# Reading mutations in a minibinder against YbaB

Target, the DNA-binding protein YbaB from Pseudonocardiaceae: MGPDLSADHQAEVDGLLAEYRRSREQLAAVQQELAAIRVTASTEDGGITVTVGPQGTLTNLVITDAAHQRYRAAELAAIVVRLATAAAAQASERAARTLTPVLPADSDPAAVLRGTADLSDAEIAPKKPPPSEESFEDVPTWMDTRDGRPPS

Starting binder, 66 residues: QKNKSSSFSSAFKRIILKIFSKIAKKIEKKLKELAKEYDGPDPPEELKQLNQALNSVKSELEKILQ

Here is the predicted structure of the unmutated complex.
């Protein structure tokens, strides 16, 4: 075996690698849960049922013959809008709960989800610049594979 | 066509960017530290692993920015 690192360095390296691996796994699980969000809302009698997906968009609508006969068109439309709005709020609430484990403890997950319409950095705390960039473009050259093989 | 990067998708991308950028900085800092302490021709396995992880994190960040 080549030169050995001290036990302290080895533990720190192992910790960083584990942190990355765990973060990848956690974020993949969160993405899967977000994509699986599906909320159904119905009238009390079951005559109208609405299903919304992860984005709060309507993915299914069921109107029974009885409900179709009972309601005029404007009433039926209003019920559908109400059910869809309520289901979308629930979907957003589930998404916020799903995001909670990957957000800082002082974050408001609901505000983060709304933040694509309200893109302030308030919910992330305006204490740091965006974490894109700056430091990881310089890797020591003797460490990588770019020195040997072109990809196809 | 990915017409639909929903609001959930955009928020989640920002979360991923923040988390992976922080991890990349930690890895890069440790890699630079160890590279200073070891200036030989045959790097320890841990430095190789850190470099591979850093490249992996950078690749994930690039995918998200697409």
């Amino acid at each position: 075996m080549g030169p050995d690192l001290s036990a302290d360095h080895q533990a720190e390296v192992d910790g960083l690698l584990a942190e990355y691996r765990r973060s990848r796994e956690q974020l993949a699980a969160v993405q899967q849960e977000l994509a699986a969000i599906r909320v159904t809302a119905s009238t009390e009698d079951g005559g109208i049922t609405v299903t919304v997906g992860p984005q709060g968009t309507l993915t299914n609508l069921v109107i029974t013959d009885a409900a179709h006969q009972r309601y005029r068109a404007a009433e039926l439309a209003a019920i559908v809008v109400r059910l869809a709005t309520a289901a979308a709020a629930q979907a957003s609430e589930r998404a916020a709960r799903t995001l909670t484990p990957v957000l800082p403890a002082d974050s408001d997950p609901a505000a983060v989800l709304r933040g694509t319409a309200d893109l302030s950095d308030a919910e992330i705390a305006p204490k740091k610049p965006p974490p894109s960039e700056e430091s990881f473009e310089d890797v020591p050259t003797w460490m990588d594979t770019r020195d040997g093989r072109p990809p196809s | 066509q990915k017409n639909k990067s929903s609001s959930f998708s955009s928020a989640f991308k920002r979360i991923i960017l923040k988390i992976f950028s922080k991890i990349a900085k930690k890895i890069e800092k440790k890699l630079k530290e160890l590279a200073k302490e070891y200036d030989g021709p045959d790097p320890p396995e841990e430095l190789k692993q850190l470099n591979q992880a850093l490249n992996s994190v950078k690749s994930e960040l690039e995918k998200i920015l697409q």

The site is largely helical. The binder's first helix runs from a hydrophobic patch around target L34, P54, A95 and L99, past L27 and Y20, to H9. Its second helix lies against target V13, L17 and Y20.

All structures and binding effects here are computational predictions, with no experimental measurements behind them. Each mutant is built on the current lead, initially the starting binder, and compared with it. Mutations always refer to the binder. They arrive together and the pose tends to shift, so individual effects can only be inferred.

## R14Q, L47E, L61M

Statement: these mutations would impair recognition of the target. True?

Prediction: Not true; recognition stays about steady.

Binder R14 only grazes the target, and Q14, L61 and M61 make no lasting contact. L47E gives up packing on target W142 and M143, which suggests that contact is dispensable. The lead is unchanged.

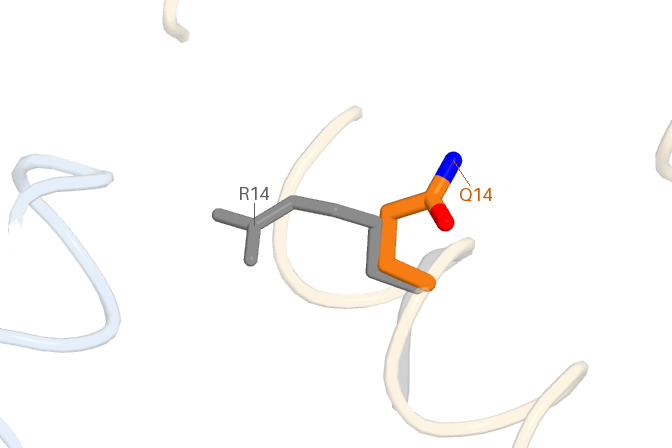
R14Q with the old binder overlaid on the new pose, the old side chain gray and the new orange; target residues, blue in close-ups, are too distant to appear. Dashes in these pictures mark polar contacts in a single prediction; only those that persist from model to model count as bonds in the text.

## S7E, S21R, V57F

Is this combination harmful or helpful to the modelled complex?

Prediction: Harmful.

Binder F57 reaches target S23, R24 and L27, but loses the backbone hydrogen bond V57 makes to target Y20. S7E gives up target T116, and position 21 stays out of contact. Binder F8 and F12 also lose hydrophobic partners, so the large ring may displace the first helix. The lead stays.

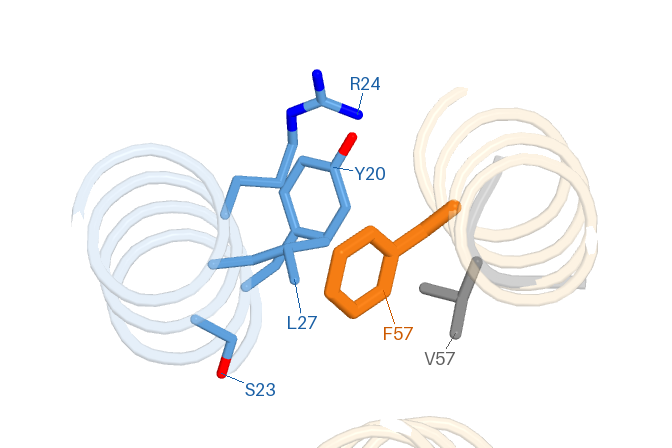
V57F, old binder overlaid on the new pose, with target Y20, S23, R24 and L27.

## F12V, K18E, L50Q

How does binding shift, if at all, with this mutant?

Prediction: It shifts sharply downward.

Binder F12 nestles among target L27, V30, Q31, L34 and L99, whereas valine hardly reaches the patch and is probably too short. Q50 gains hydrogen bonds to target D14 and the Q10 backbone but loses packing on target L16. Position 18 has no stable contact either way. The mutant is dropped.

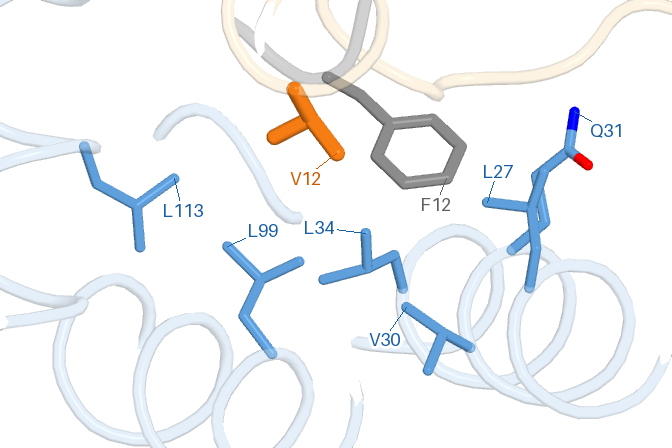
F12V with target L27, V30, Q31, L34, L99 and L113.

## F8T, R14L, L17W

Is this a gain-of-affinity mutant?

Prediction: No, it reduces affinity.

Binder F8 covers target P54, Q55, A95 and L113; small, polar threonine holds none of them. L14 only brushes target L119. W17 adds packing and hydrogen bonds along target E123 to P126, apparently too little to compensate. The lead stands.

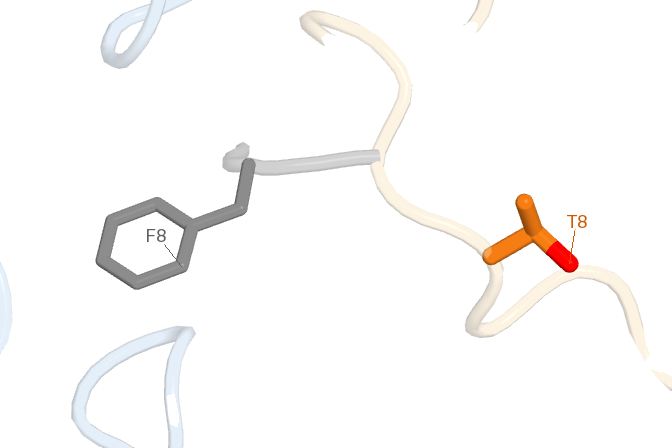
F8T, old binder overlaid on the new pose, with no target residue near enough to draw.

## A11Q, L31V, K48I

Statement: these mutations would impair recognition. True?

Prediction: True, recognition is impaired.

Binder A11 fits against target V112 and L113, and the longer, polar glutamine loses both, perhaps for lack of room. V31 keeps the contact with target M143, while position 48 remains free. None is kept.

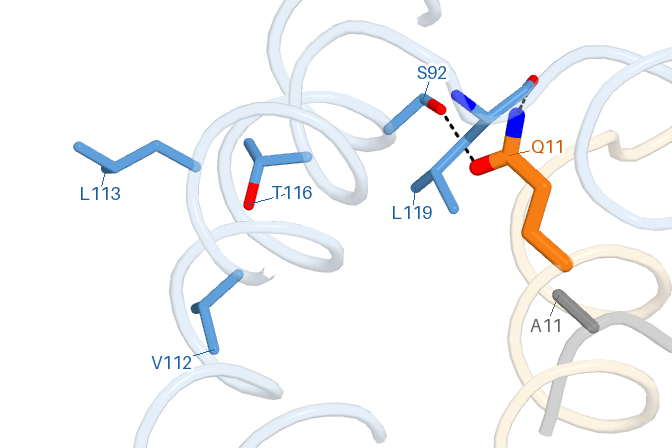
A11Q with target S92, V112, L113, T116 and L119.

## L34K, K48Y, N51F

Do these mutations harm or help the complex?

Prediction: They harm it greatly.

The mutant has no reliable modelled placement, so its contacts cannot explain the result. In the lead, binder L34 packs against target L5 and H9, N51 hydrogen-bonds to the target M143 backbone, and K48 is free. Lysine puts a charge at a packing position, and phenylalanine cannot make a side-chain hydrogen bond; either could matter. The lead stays.

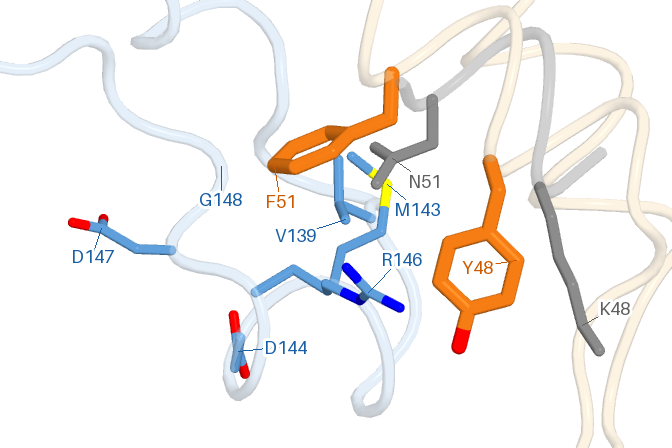
N51F and K48Y with target V139, M143, D144, R146, D147 and G148.

## L34I, Q49E, S56Q

Which way, if any, does binding move with these mutations?

Prediction: It moves downward.

Binder I34 keeps target H9 but loses L5, and E49 still rests on target L17. Q56 retains one hydrogen bond to target Y20, losing the backbone bond and packing that serine provides. Binder F20 also leaves that tyrosine, so a looser hold there may contribute. The mutant is set aside.

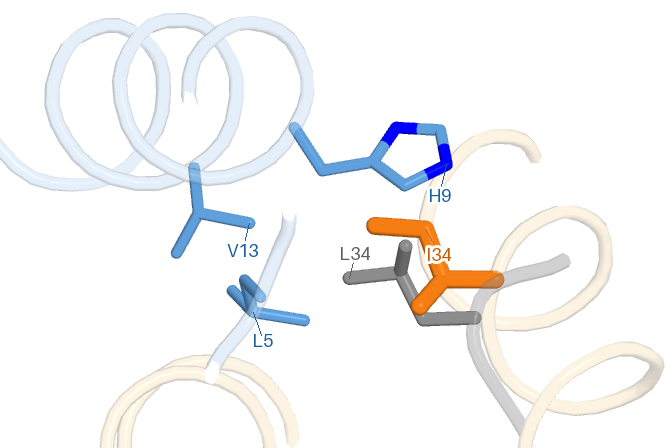
L34I with target L5, H9 and V13.

## I15M, E28D, E46H

Does this set gain affinity?

Prediction: No, affinity falls.

Binder M15 keeps target L103 but loses L99. D28, one carbon shorter than glutamate, no longer reaches target S135 and F136. H46 preserves its packing and adds a hydrogen bond to target D14. Binder F8 and F12 lose contacts too, suggesting a poorer fit on the hydrophobic patch. The lead holds.

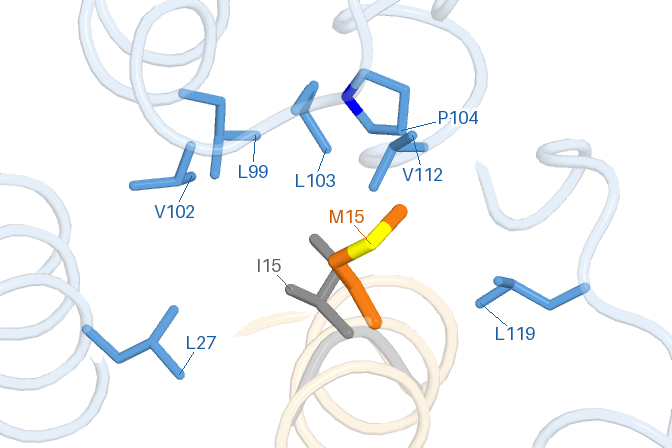
I15M with target L27, L99, V102, L103, P104, V112 and L119.

## F8P, F12L, E46M

Statement: these mutations would impair recognition. True?

Prediction: Not true; recognition improves.

Binder P8 keeps all the partners of F8 and adds target L34. Proline is compact, nonpolar and usually tolerated at the start of a helix. L12 loses target L27 but holds V30, Q31, L34 and L99, a reach that valine lacks. M46 trades target L5 for H9 and lays an uncharged chain against Q10 and V13. Any of the three could contribute, and this mutant becomes the current lead.

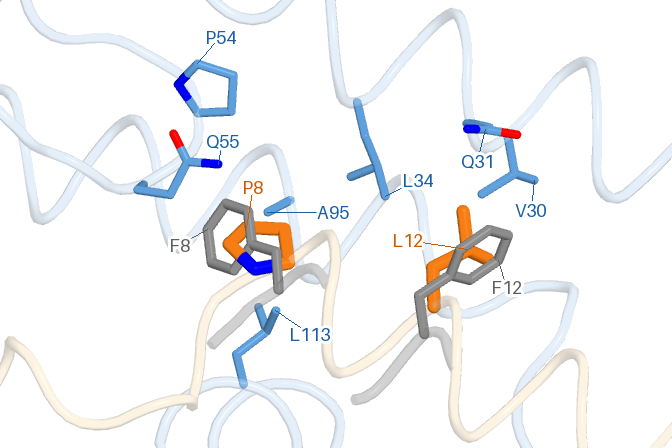
F8P and F12L with target V30, Q31, L34, P54, Q55, A95 and L113.

## S6G, N55V, E60D

Is this trio harmful or helpful to the complex?

Prediction: Neither; it is roughly neutral.

Binder position 6 only skims the target, and position 55 has no lasting partner. D60 preserves the salt bridge to target R24 and adds a hydrogen bond to target Y20, so either acid seems to serve. The lead is unchanged.

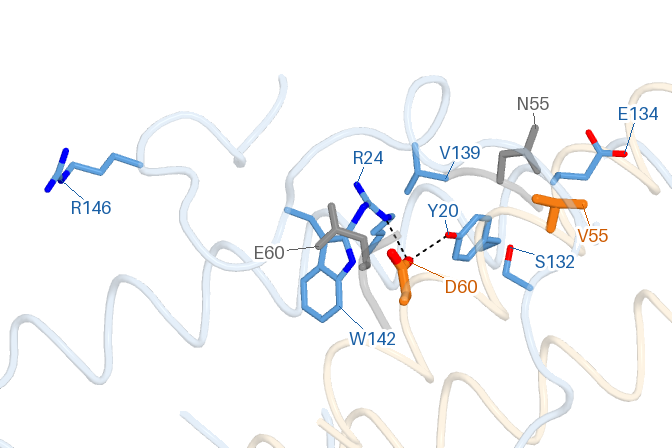
E60D and N55V with target Y20, R24, S132, E134, V139, W142 and R146.

## S6L, K18N, A53Y

How does binding respond to these mutations?

Prediction: It drops steeply.

Binder L6 gains a backbone hydrogen bond to target L113, while N18 loses the lead's packing on target I124. Y53 contacts target L17, Y20 and R21, but binder Q49 loses target L17 and V57 loses its backbone bond to target Y20. The new ring may crowd out its neighbours. The lead stays.

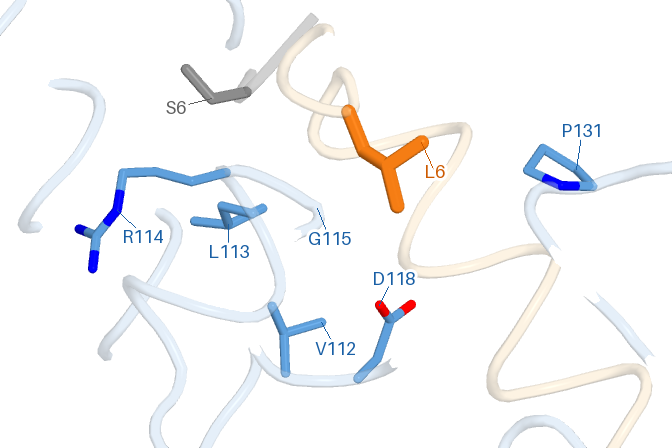
S6L with target V112, L113, R114, G115, D118 and P131.

## K29H, Q49H, L50V

Is this a gain-of-affinity combination?

Prediction: No, it greatly reduces affinity.

Binder position 29 stays out of contact, H49 loses target L17, and V50 still touches target V13. Elsewhere, binder S56 loses packing and a hydrogen bond at target Y20, and L12 loses target L99. The second helix may sit less well, though these changes only partly explain so large a drop. None is carried forward.

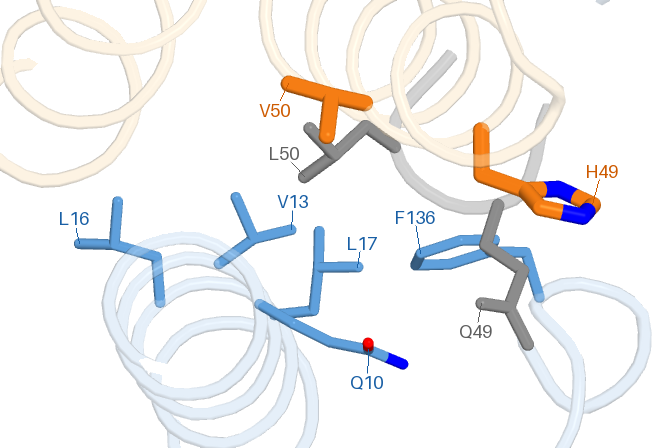
Q49H and L50V with target Q10, V13, L16, L17 and F136.

## A11Y, K18L, E37Y

Statement: these mutations would impair recognition. True?

Prediction: True, and severely so.

Binder Y11 packs against target L113, while P8 loses target L34, A95 and L113. As with glutamine, a larger residue at 11 may not fit. L18 trades target I124 for P104 and L119, and Y37 replaces a hydrogen bond to target H9 with packing. The lead stands.

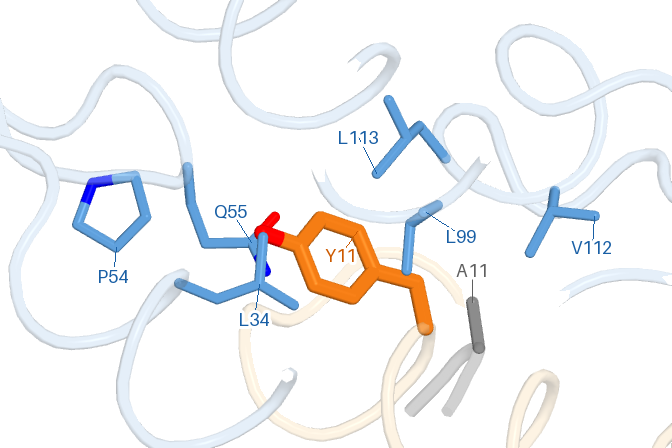
A11Y with target L34, P54, Q55, L99, V112 and L113.

## P8L, K18E, V57I

Do these mutations harm or help the complex?

Prediction: They harm it.

Binder L8 keeps target L34, P54 and Q55 but loses A95 and L113, suggesting that shape matters as well as hydrophobicity. E18 loses target I124. I57, like F57, lacks the backbone hydrogen bond to target Y20, and the salt bridge from binder E60 to target R24 also disappears. The lead stays.

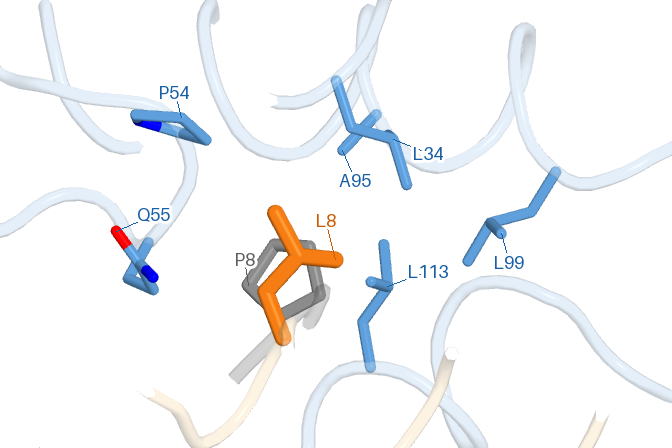
P8L with target L34, P54, Q55, A95, L99 and L113.

## I23K, K30T, P43Q

What happens to binding with this mutant?

Prediction: It shifts far downward.

The complex cannot be modelled with confidence, so only the lead offers clues. There, binder I23 packs on target E19 and Y20, and P43 is free. Binder K30 hydrogen-bonds to target H9, lies along L16 and forms a salt bridge with E12. Threonine lacks that length and charge, while lysine at 23 puts a charge at a packing position. The mutant is dropped.

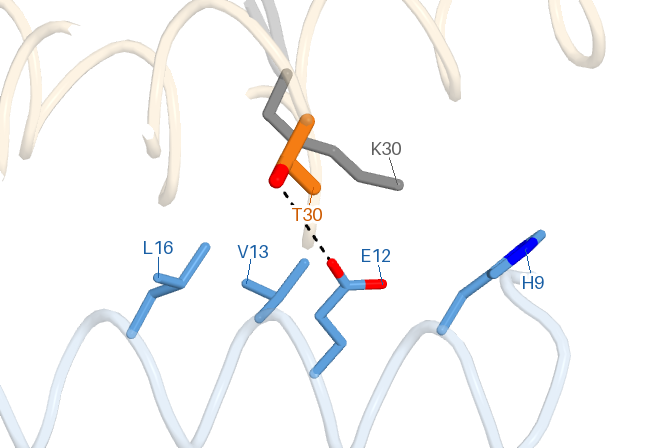
K30T with target H9, E12, V13 and L16.

## S6G, S9F, K18R

Is this a gain-of-affinity mutant?

Prediction: Yes, affinity improves.

Binder S9 has no stable contact, but F9 spreads over target L34, A35, P54 and Q55. G6 and R18 only graze the target, and binder P8 loses target L113. The extra hydrophobic coverage is the likeliest explanation, although no mutant tests S9F alone. This becomes the current lead.

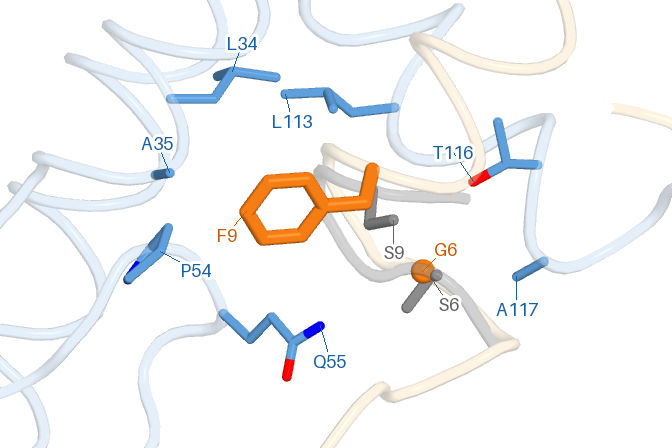
S9F and S6G with target L34, A35, P54, Q55, L113, T116 and A117.

## What this target wants

The best design overall carries S6G, F8P, S9F, F12L, K18R and E46M. It has a confidently modelled interface and is predicted to bind far better than the starting binder.

Final sequence: QKNKSGSPFSALKRIILRIFSKIAKKIEKKLKELAKEYDGPDPPEMLKQLNQALNSVKSELEKILQ

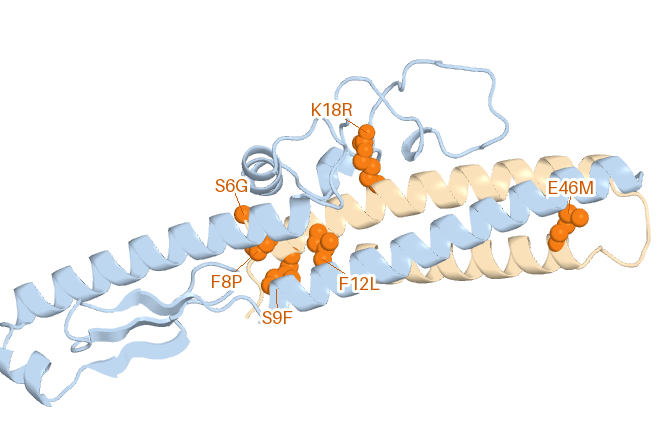
The whole final complex, target pale blue and binder pale orange, with side chains that differ from the start as orange spheres.

The predictions favor close hydrophobic coverage of the target patch around V30, L34, P54, A95 and L99. On the binder, that means compact proline at 8, an aromatic ring at 9, leucine's reach at 12 and isoleucine at 15. Nonpolar I16, I19, F20 and I23 continue this face across target L27 and Y20.

Further along, the favored design has long, positive K26 and K30 paired with target E19 and E12, and E37 hydrogen-bonded to target H9. Binder L34, M46 and L50 pack around target H9 and V13, Q49 rests on target L17, and small S56 and V57 hold target Y20.

With the caution that mutations come in groups, the predictions disfavor larger residues at binder 11, 53, 56 and 57, threonine or leucine at 8, valine at 12, lysine at 23 or 34, and losing K30. Added contacts appear to help little when they come at the expense of the hydrophobic patch or the hold on target Y20.